# Fitting a nanobody to the helices of an Hpt domain

A largely helical protein surface poses a mixed chemical problem. Its hydrophobic patches invite close packing, while the polar groups between them give up water when covered and need something in return. Here that surface belonged to an Hpt domain-containing protein from Devosia sp., and the binder was a nanobody. Every structure and outcome was a computed prediction, with nothing measured at the bench.

Target sequence: MVSQVLRKSEKTEERPAQRPIDMVHLSRQSLGDPGLEEEILRMFDQLAAAYVGRLRGAVKDDDTLLSLHSLKGASAGVGARAIASLTSEAEAEFRLEGKLSGERLADISMAVEEVRTYISELLGD

Starting nanobody: QVQLQESGGGLVQAGGSLRLSCAASGTISYNEIMGWYRQAPGKEREFVATIDYAGIAIYADSVKGRFTISRDNAKNTVYLQMNSLKPEDTAVYYCAVLSGDSDDGYHFTLYWGQGTQVTVSS

This is the structural model for those sequences.
Amino acid sequence: MVSQVLRKSEKTEERPAQRPIDMVHLSRQSLGDPGLEEEILRMFDQLAAAYVGRLRGAVKDDDTLLSLHSLKGASAGVGARAIASLTSEAEAEFRLEGKLSGERLADISMAVEEVRTYISELLGD
Amino acid sequence: QVQLQESGGGLVQAGGSLRLSCAASGTISYNEIMGWYRQAPGKEREFVATIDYAGIAIYADSVKGRFTISRDNAKNTVYLQMNSLKPEDTAVYYCAVLSGDSDDGYHFTLYWGQGTQVTVSS
């Protein structure tokens, strides 16, 4: 979902390619400070990798739930909406069925890698 | 709306310790991640540590083994215990809280404190 901050009465056709991170949302969270935006993105890159790693190695149900919940919150905060949606669905299913399917984990992992690649390219790494 | 109040900064000699606190007040809905960032003079703000509401902590490499983040959920307060302080730890330390503030499932807000100064003298 792309948030539009445009003139109130115009119907505009500008529709850039969807990005893995909602940069309008991120700019609002960082008060428009590009240096802070960069630090938030670097934080998310570290957190997302750590949480996916924990999901892959989780043995206990509590570890799985904590990792899903944390990845969901961090993703929502930076505007990584696909990850937030996938982790929310996985968390709900885990609470109901007690397992995280390999398909769910693969989908989450792919979405995280897409965002991490985007961050790496944006920051010139 | 969430308001953050930091405390515990000050002047300390290298090798010393400080404990920062940040109390969150106001309406906090769910899915909180609390943390600390810092900004040294002439540098950009950088990540220090975060902790989710269930206690999973993530640290920047530069502080691992020296800093410990913790939280008291009953008080909505996050702490940063800083040991073995170095002059390069000198910065303004900012509390940050990621909180859900609507029931749509995708609307989260990141709140910032005003910062507390930590100065480590050699």

Residues are numbered sequentially along each chain, not by an antibody scheme. Each mutant of the binder was made from, and compared with, the best design so far.

## CDR2 and its neighbours

We began with Ile56→Leu in CDR2, where isoleucine rested against target Arg54. In the prediction, this seemed to help binding, and it was carried forward. Leucine lay against target Tyr51, perhaps because branching farther from the backbone suited the approach to that ring.

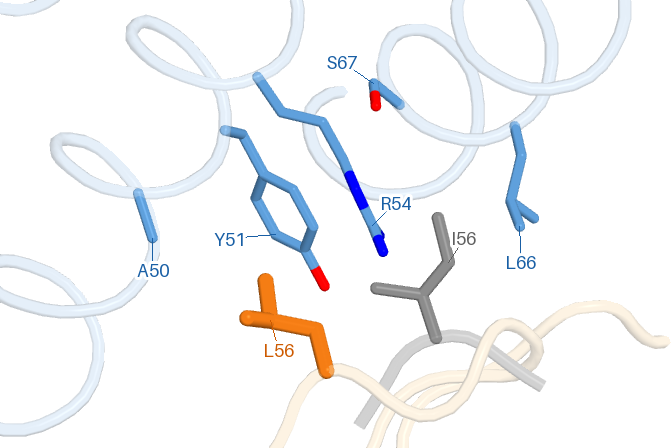
Ile56→Leu, with the old side chain gray, the new one orange, and target residues, including Tyr51 and Arg54, blue. Dashes in these pictures mark polar contacts in a single prediction; a bond that most other predictions lack is treated as absent in the text.

Asp52→Glu/Tyr59→Ala also lay in CDR2. The aspartate packed against and hydrogen-bonded to target Tyr51 and formed a salt bridge with target Arg54, while binder Tyr59 grazed target Gln46. The pair strongly disfavored predicted binding and was dropped. The binder could not be placed reliably. Glutamate's extra length may have misplaced the charge, but neither mutation was tested alone.

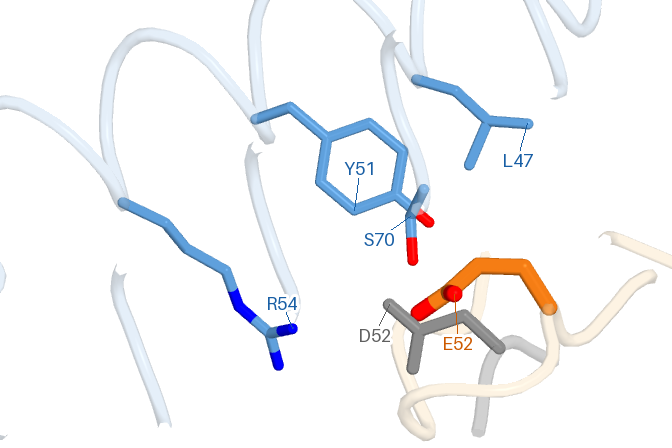
Asp52→Glu beside target Leu47, Tyr51, Arg54 and Ser70.

Asp52→Leu changed only that partner of target Tyr51 and Arg54. With leucine there, predicted affinity fell sharply, so aspartate stayed. No dependable pose emerged. Leucine resembles aspartate in shape, which suggested that the polar chemistry was what mattered.

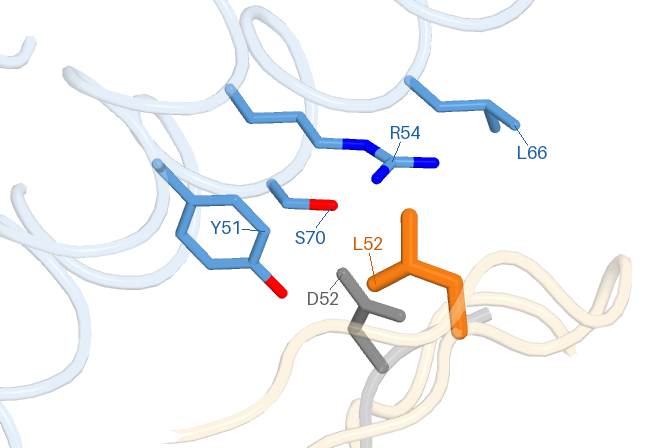
Asp52→Leu beside target Tyr51, Arg54, Leu66 and Ser70.

Glu32→Leu/Leu56→Asp replaced a CDR1 glutamate hydrogen-bonded to target His69 and the leucine against target Tyr51. This seemed to hurt modelled binding badly and was discarded. The binder's position became uncertain. Putting a charge at a packing position could have been costly, though the effects could not be separated.

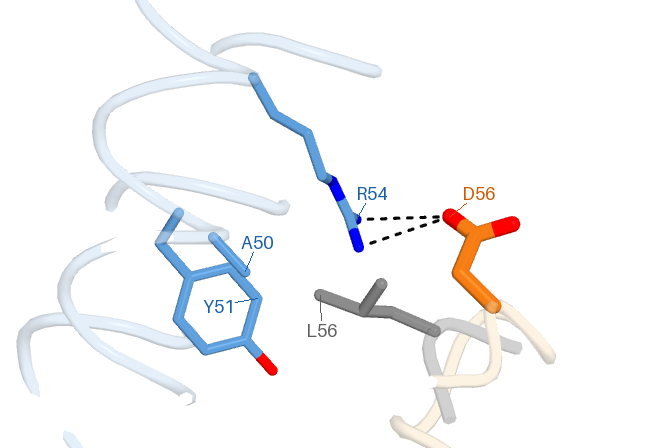
Leu56→Asp beside target Ala50, Tyr51 and Arg54.

## Across the CDR loops

In Asn31→Asp/Leu98→Val, the original CDR1 asparagine brushed target His69, and the CDR3 leucine covered target Gly73, Ala74 and Gly77. The mutations disfavored computed binding and were not kept. No pose was trustworthy enough to inspect, but such small target residues leave room that the shorter valine may have failed to fill.

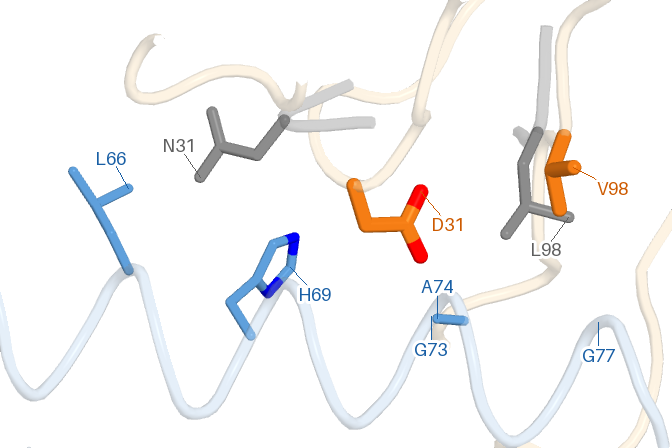
Asn31→Asp/Leu98→Val with target His69, Gly73, Ala74 and Gly77.

Ile33→Met/Asp52→Lys altered a CDR1 contact with target Ala74, along with the aspartate engaging target Tyr51 and Arg54. When the binder carried both, its expected affinity fell steeply, and the mutant was set aside. Its placement was unresolved. Repulsion between the lysine and target Arg54 was plausible, although methionine may have contributed.

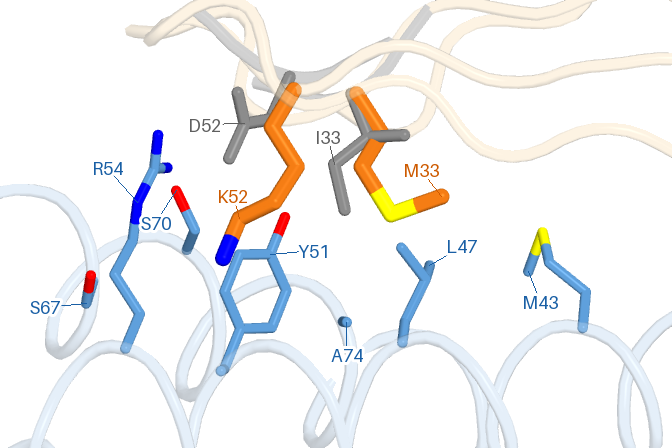
Ile33→Met/Asp52→Lys laid onto the earlier design's pose, with target Leu47, Tyr51, Arg54 and Ala74.

Phe108→Tyr added a hydroxyl to the CDR3 ring lying over target Gly73 and Ala76. It seemed not to matter for predicted binding, and phenylalanine stayed. Tyrosine kept that packing and gained a backbone hydrogen bond to target Gln29, while binder Asn31 gained a hydrogen bond to target His69. Such bonds need not pay, since they often replace bonds to water.

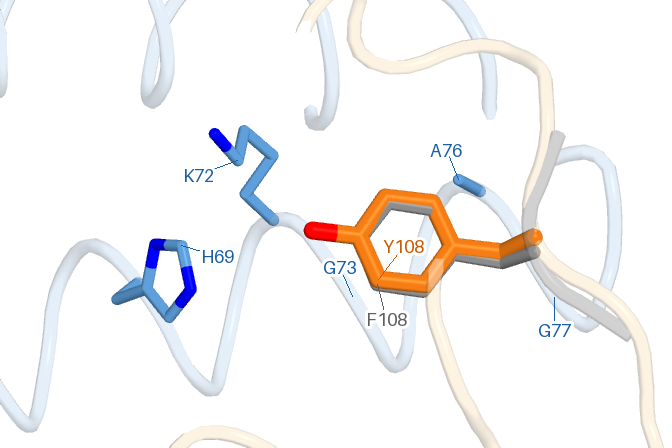
Phe108→Tyr beside target His69, Gly73 and Ala76.

Nearby, Tyr106→Pro removed a ring that only skimmed target Arg81. Its influence on modelled binding was neutral, and it was not adopted. Proline lightly touched target Ala76, so this design probably depended little on the position.

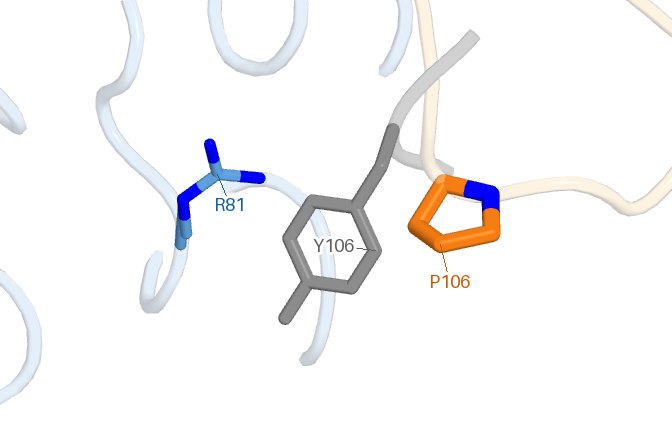
Tyr106→Pro beside target Arg81.

Back in CDR2, Asp52→Asn put an amide in place of the carboxylate facing target Tyr51 and Arg54. With this mutation, predicted affinity fell, and aspartate was retained. Asparagine preserved the hydrogen bond and packing with target Tyr51, but the salt bridge vanished, as did binder Thr50's contact with target Met43. Because the shapes were so similar, this pointed to the charge itself.

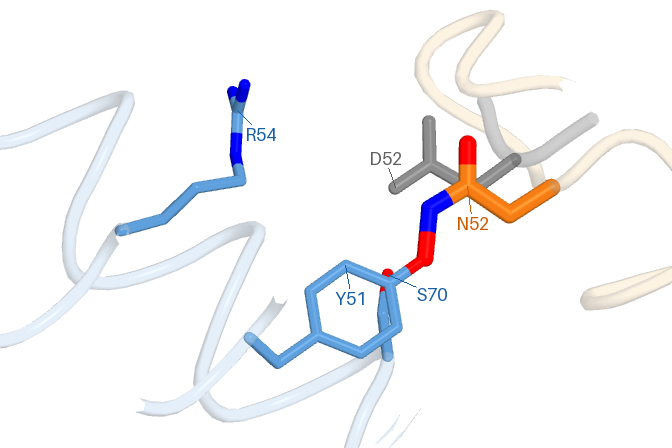
Asp52→Asn beside target Tyr51, Arg54 and Ser70.

Glu32→Asn/Ile33→Leu changed adjacent CDR1 residues, the first hydrogen-bonded to target His69 and the second touching target Ala74. Together they seemed to help predicted binding greatly, and both were carried forward.

Binder Asn32 had no steady partner, while binder Leu33 reached target Leu47 as well as Ala74. Binder Asn31 hydrogen-bonded to the backbone of target His69, and binder Leu56 gained contact with target Ala50, although binder Glu46 came near the like-charged target Glu39. The loop may have settled more snugly, but neither mutation could claim the credit alone.

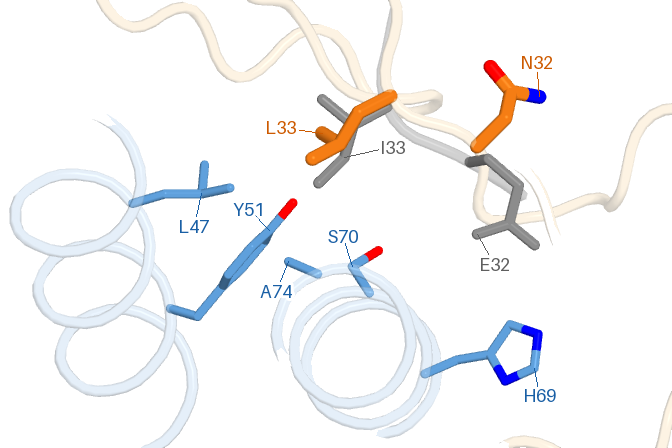
Glu32→Asn/Ile33→Leu with target Leu47, His69 and Ala74.

## Around target Gln29 and the neighbouring helices

Leu56→Gln/Leu110→Arg replaced two leucines. The first now lay against target Leu47, Ala50, Tyr51 and Arg54. The second, in CDR3, met target Gln29 through packing and a backbone hydrogen bond. The combination strongly disfavored computed binding and was dropped.

Glutamine hydrogen-bonded to target Arg54 but left target Leu47, and arginine kept the backbone bond while packing against target Ile40. In the framework, binder Glu44 lost its hydrogen bond to the backbone of target Gly35, and binder Glu46 its packing against target Glu39. Partly burying either new polar side chain may have cost more than it returned.

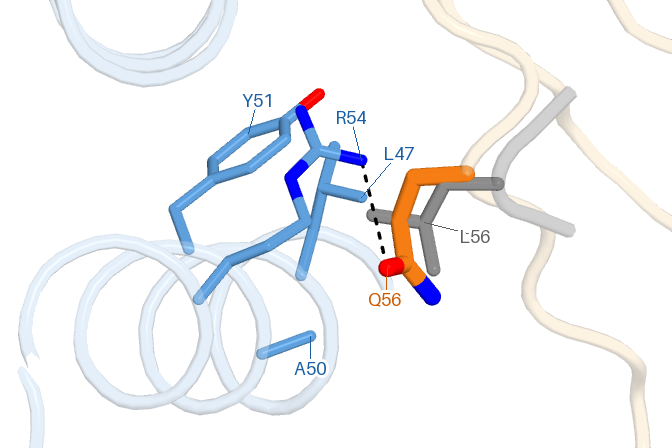
Leu56→Gln beside target Leu47, Ala50, Tyr51 and Arg54.

Leu33→Pro/Thr109→Leu changed the leucine spanning target Leu47 and Ala74 and a CDR3 threonine grazing target Gln29. With both in place, expected affinity fell sharply, and neither was kept.

Proline merely brushed target Tyr51, the new leucine still only grazed target Gln29, and the binder shifted. Fresh contacts appeared with target His25, Asp33 and Leu66, but binder Asn31 lost its bond to target His69. Proline's constrained backbone may have distorted CDR1, though it was not tested alone.

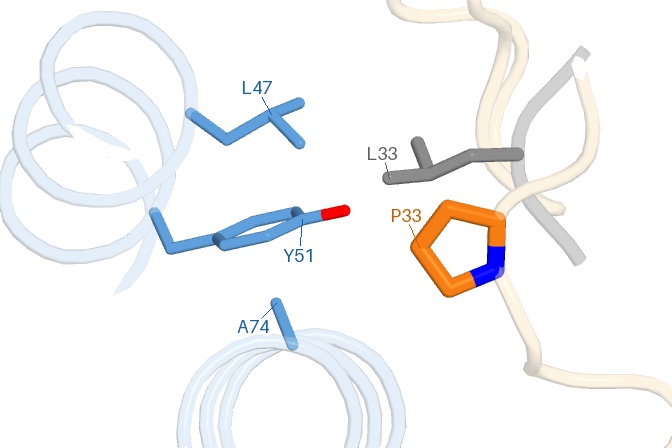
Leu33→Pro beside target Leu47, Tyr51 and Ala74.

Asn31→Trp/Leu98→Val replaced the asparagine bonded to the backbone of target His69 and the leucine over target Gly77. This seemed to hurt modelled binding and was set aside.

Tryptophan spread across target His69, Ser70, Gly73 and Ala74 and hydrogen-bonded to that serine's backbone, while valine scarcely reached target Gly77. Binder Asp52 lost its salt bridge, and binder Leu33 and Arg45 lost contact with target Ala74 and Leu36, respectively. A bulky ring may have gained contacts at its neighbours' expense. Valine was also a suspect, since both mutants containing it did worse.

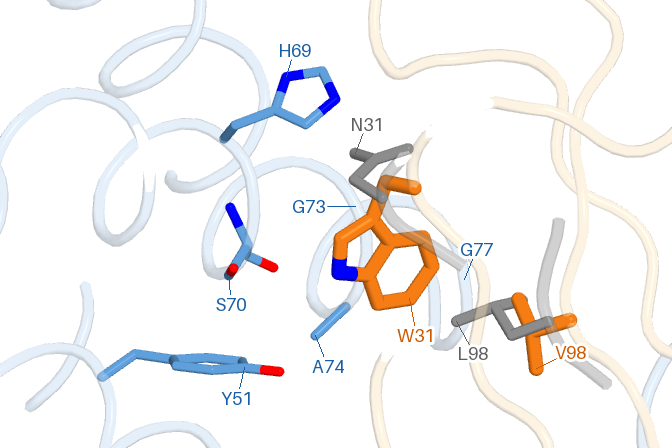
Asn31→Trp/Leu98→Val with target His69, Ser70, Gly73, Ala74 and Gly77.

Leu110→Phe enlarged the CDR3 residue that packed against and hydrogen-bonded to target Gln29. It favored predicted binding and was carried forward. Phenylalanine preserved those interactions and also reached target Ile40. The added hydrophobic contact apparently outweighed the loss of binder Leu33's packing against target Ala74 and binder Glu44's hydrogen bond to target Gly35.

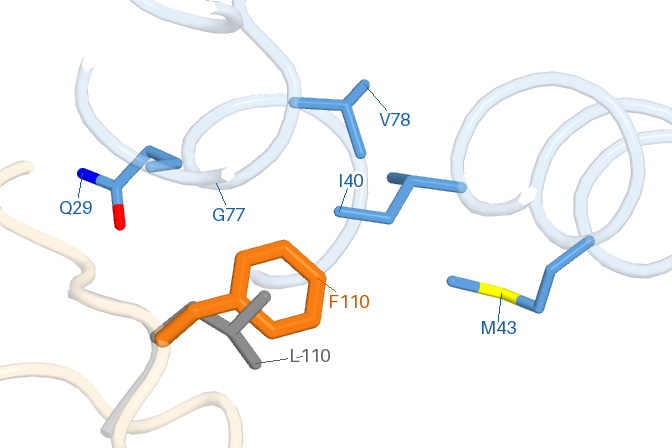
Leu110→Phe beside target Gln29, Ile40, Met43, Gly77 and Val78.

## The loops facing target His69 through Ala76

Phe108→Tyr was then tried in this background, where phenylalanine covered target Gly73 and Ala76 and already made a backbone hydrogen bond to target Gln29. With tyrosine there, computed affinity held about steady, and phenylalanine remained. The contacts were unchanged, suggesting that the hydroxyl added little.

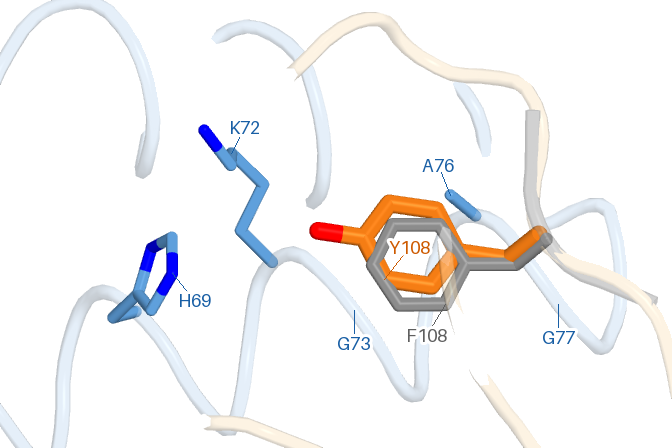
Phe108→Tyr beside target Lys72, Gly73, Ala76 and Gly77.

Asp52→Met/Phe108→Tyr combined that same ring change with replacement of the aspartate held by target Tyr51 and Arg54. It seemed to hurt predicted binding severely and was discarded. Tyrosine kept the ring's contacts, while methionine lay against target Leu47, Tyr51 and Ser70 without the hydrogen bond or salt bridge. Since tyrosine alone had been neutral, the loss traced to position 52, where packing apparently could not replace polar pairing.

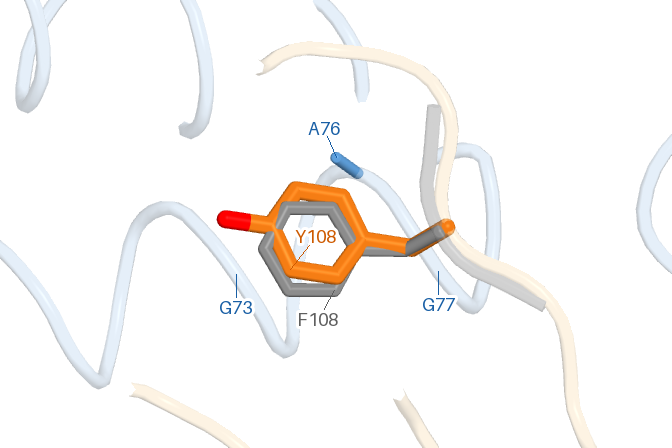
Phe108→Tyr beside target Gly73, Ala76 and Gly77.

Asn31→Ile replaced the CDR1 amide that touched target His69 and hydrogen-bonded to its backbone. This had a neutral influence on modelled binding and was not adopted. Isoleucine found no lasting contact. However, binder Asn32 now hydrogen-bonded to the backbone of target Ser70 and touched target Gly73, and binder Trp112 reached target Ile40, which may have compensated.

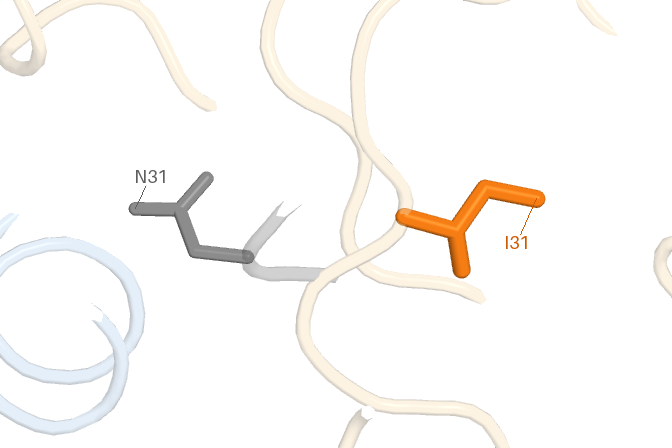
Asn31→Ile, with the old binder laid onto the new pose and no target residue close enough to be drawn.

## The whole interface

The overall best design carried Glu32→Asn/Ile33→Leu/Leu110→Phe together with the earlier Ile56→Leu. Its predicted binding was far better than that of the starting nanobody, and its interface was modelled with confidence.

Final sequence: QVQLQESGGGLVQAGGSLRLSCAASGTISYNNLMGWYRQAPGKEREFVATIDYAGLAIYADSVKGRFTISRDNAKNTVYLQMNSLKPEDTAVYYCAVLSGDSDDGYHFTFYWGQGTQVTVSS

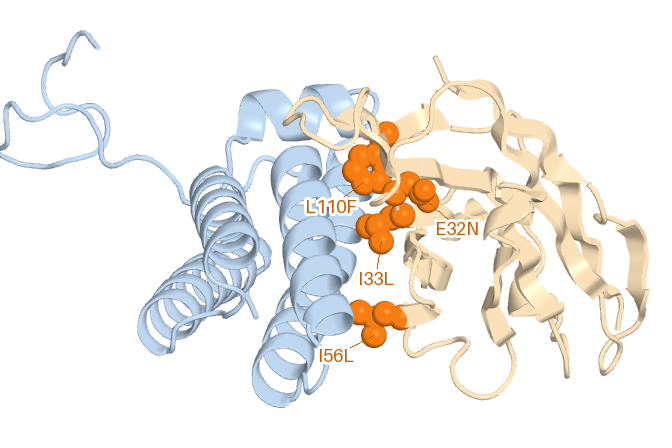
The final complex, with the target pale blue, the binder pale orange, and side chains that differ from the start as orange spheres.

So what did this target want? Most clearly, the predictions favored aspartate at binder position 52, paired with target Tyr51 and Arg54. Around it they favored hydrophobic packing: leucine at binder position 56 against target Ala50, Tyr51 and Arg54, and leucine at binder position 33, introduced with asparagine at 32, against target Leu47.

In the binder's CDR3, they favored phenylalanine at 110, spanning target Gln29 and Ile40, accepted phenylalanine or tyrosine at 108, and tentatively supported keeping leucine at 98. The binder's framework residues Tyr37, Arg45, Phe47 and Trp112 covered the patch around target Leu36, Ile40 and Met43, but were never varied. Binder positions 31 and 106 tolerated isoleucine and proline, respectively.

The predictions argued against removing the charge at binder position 52. On the weaker evidence of paired mutations, they also discouraged glutamate or lysine there, polar or charged side chains at 56, arginine at 110, proline at 33, and a shorter side chain at 98.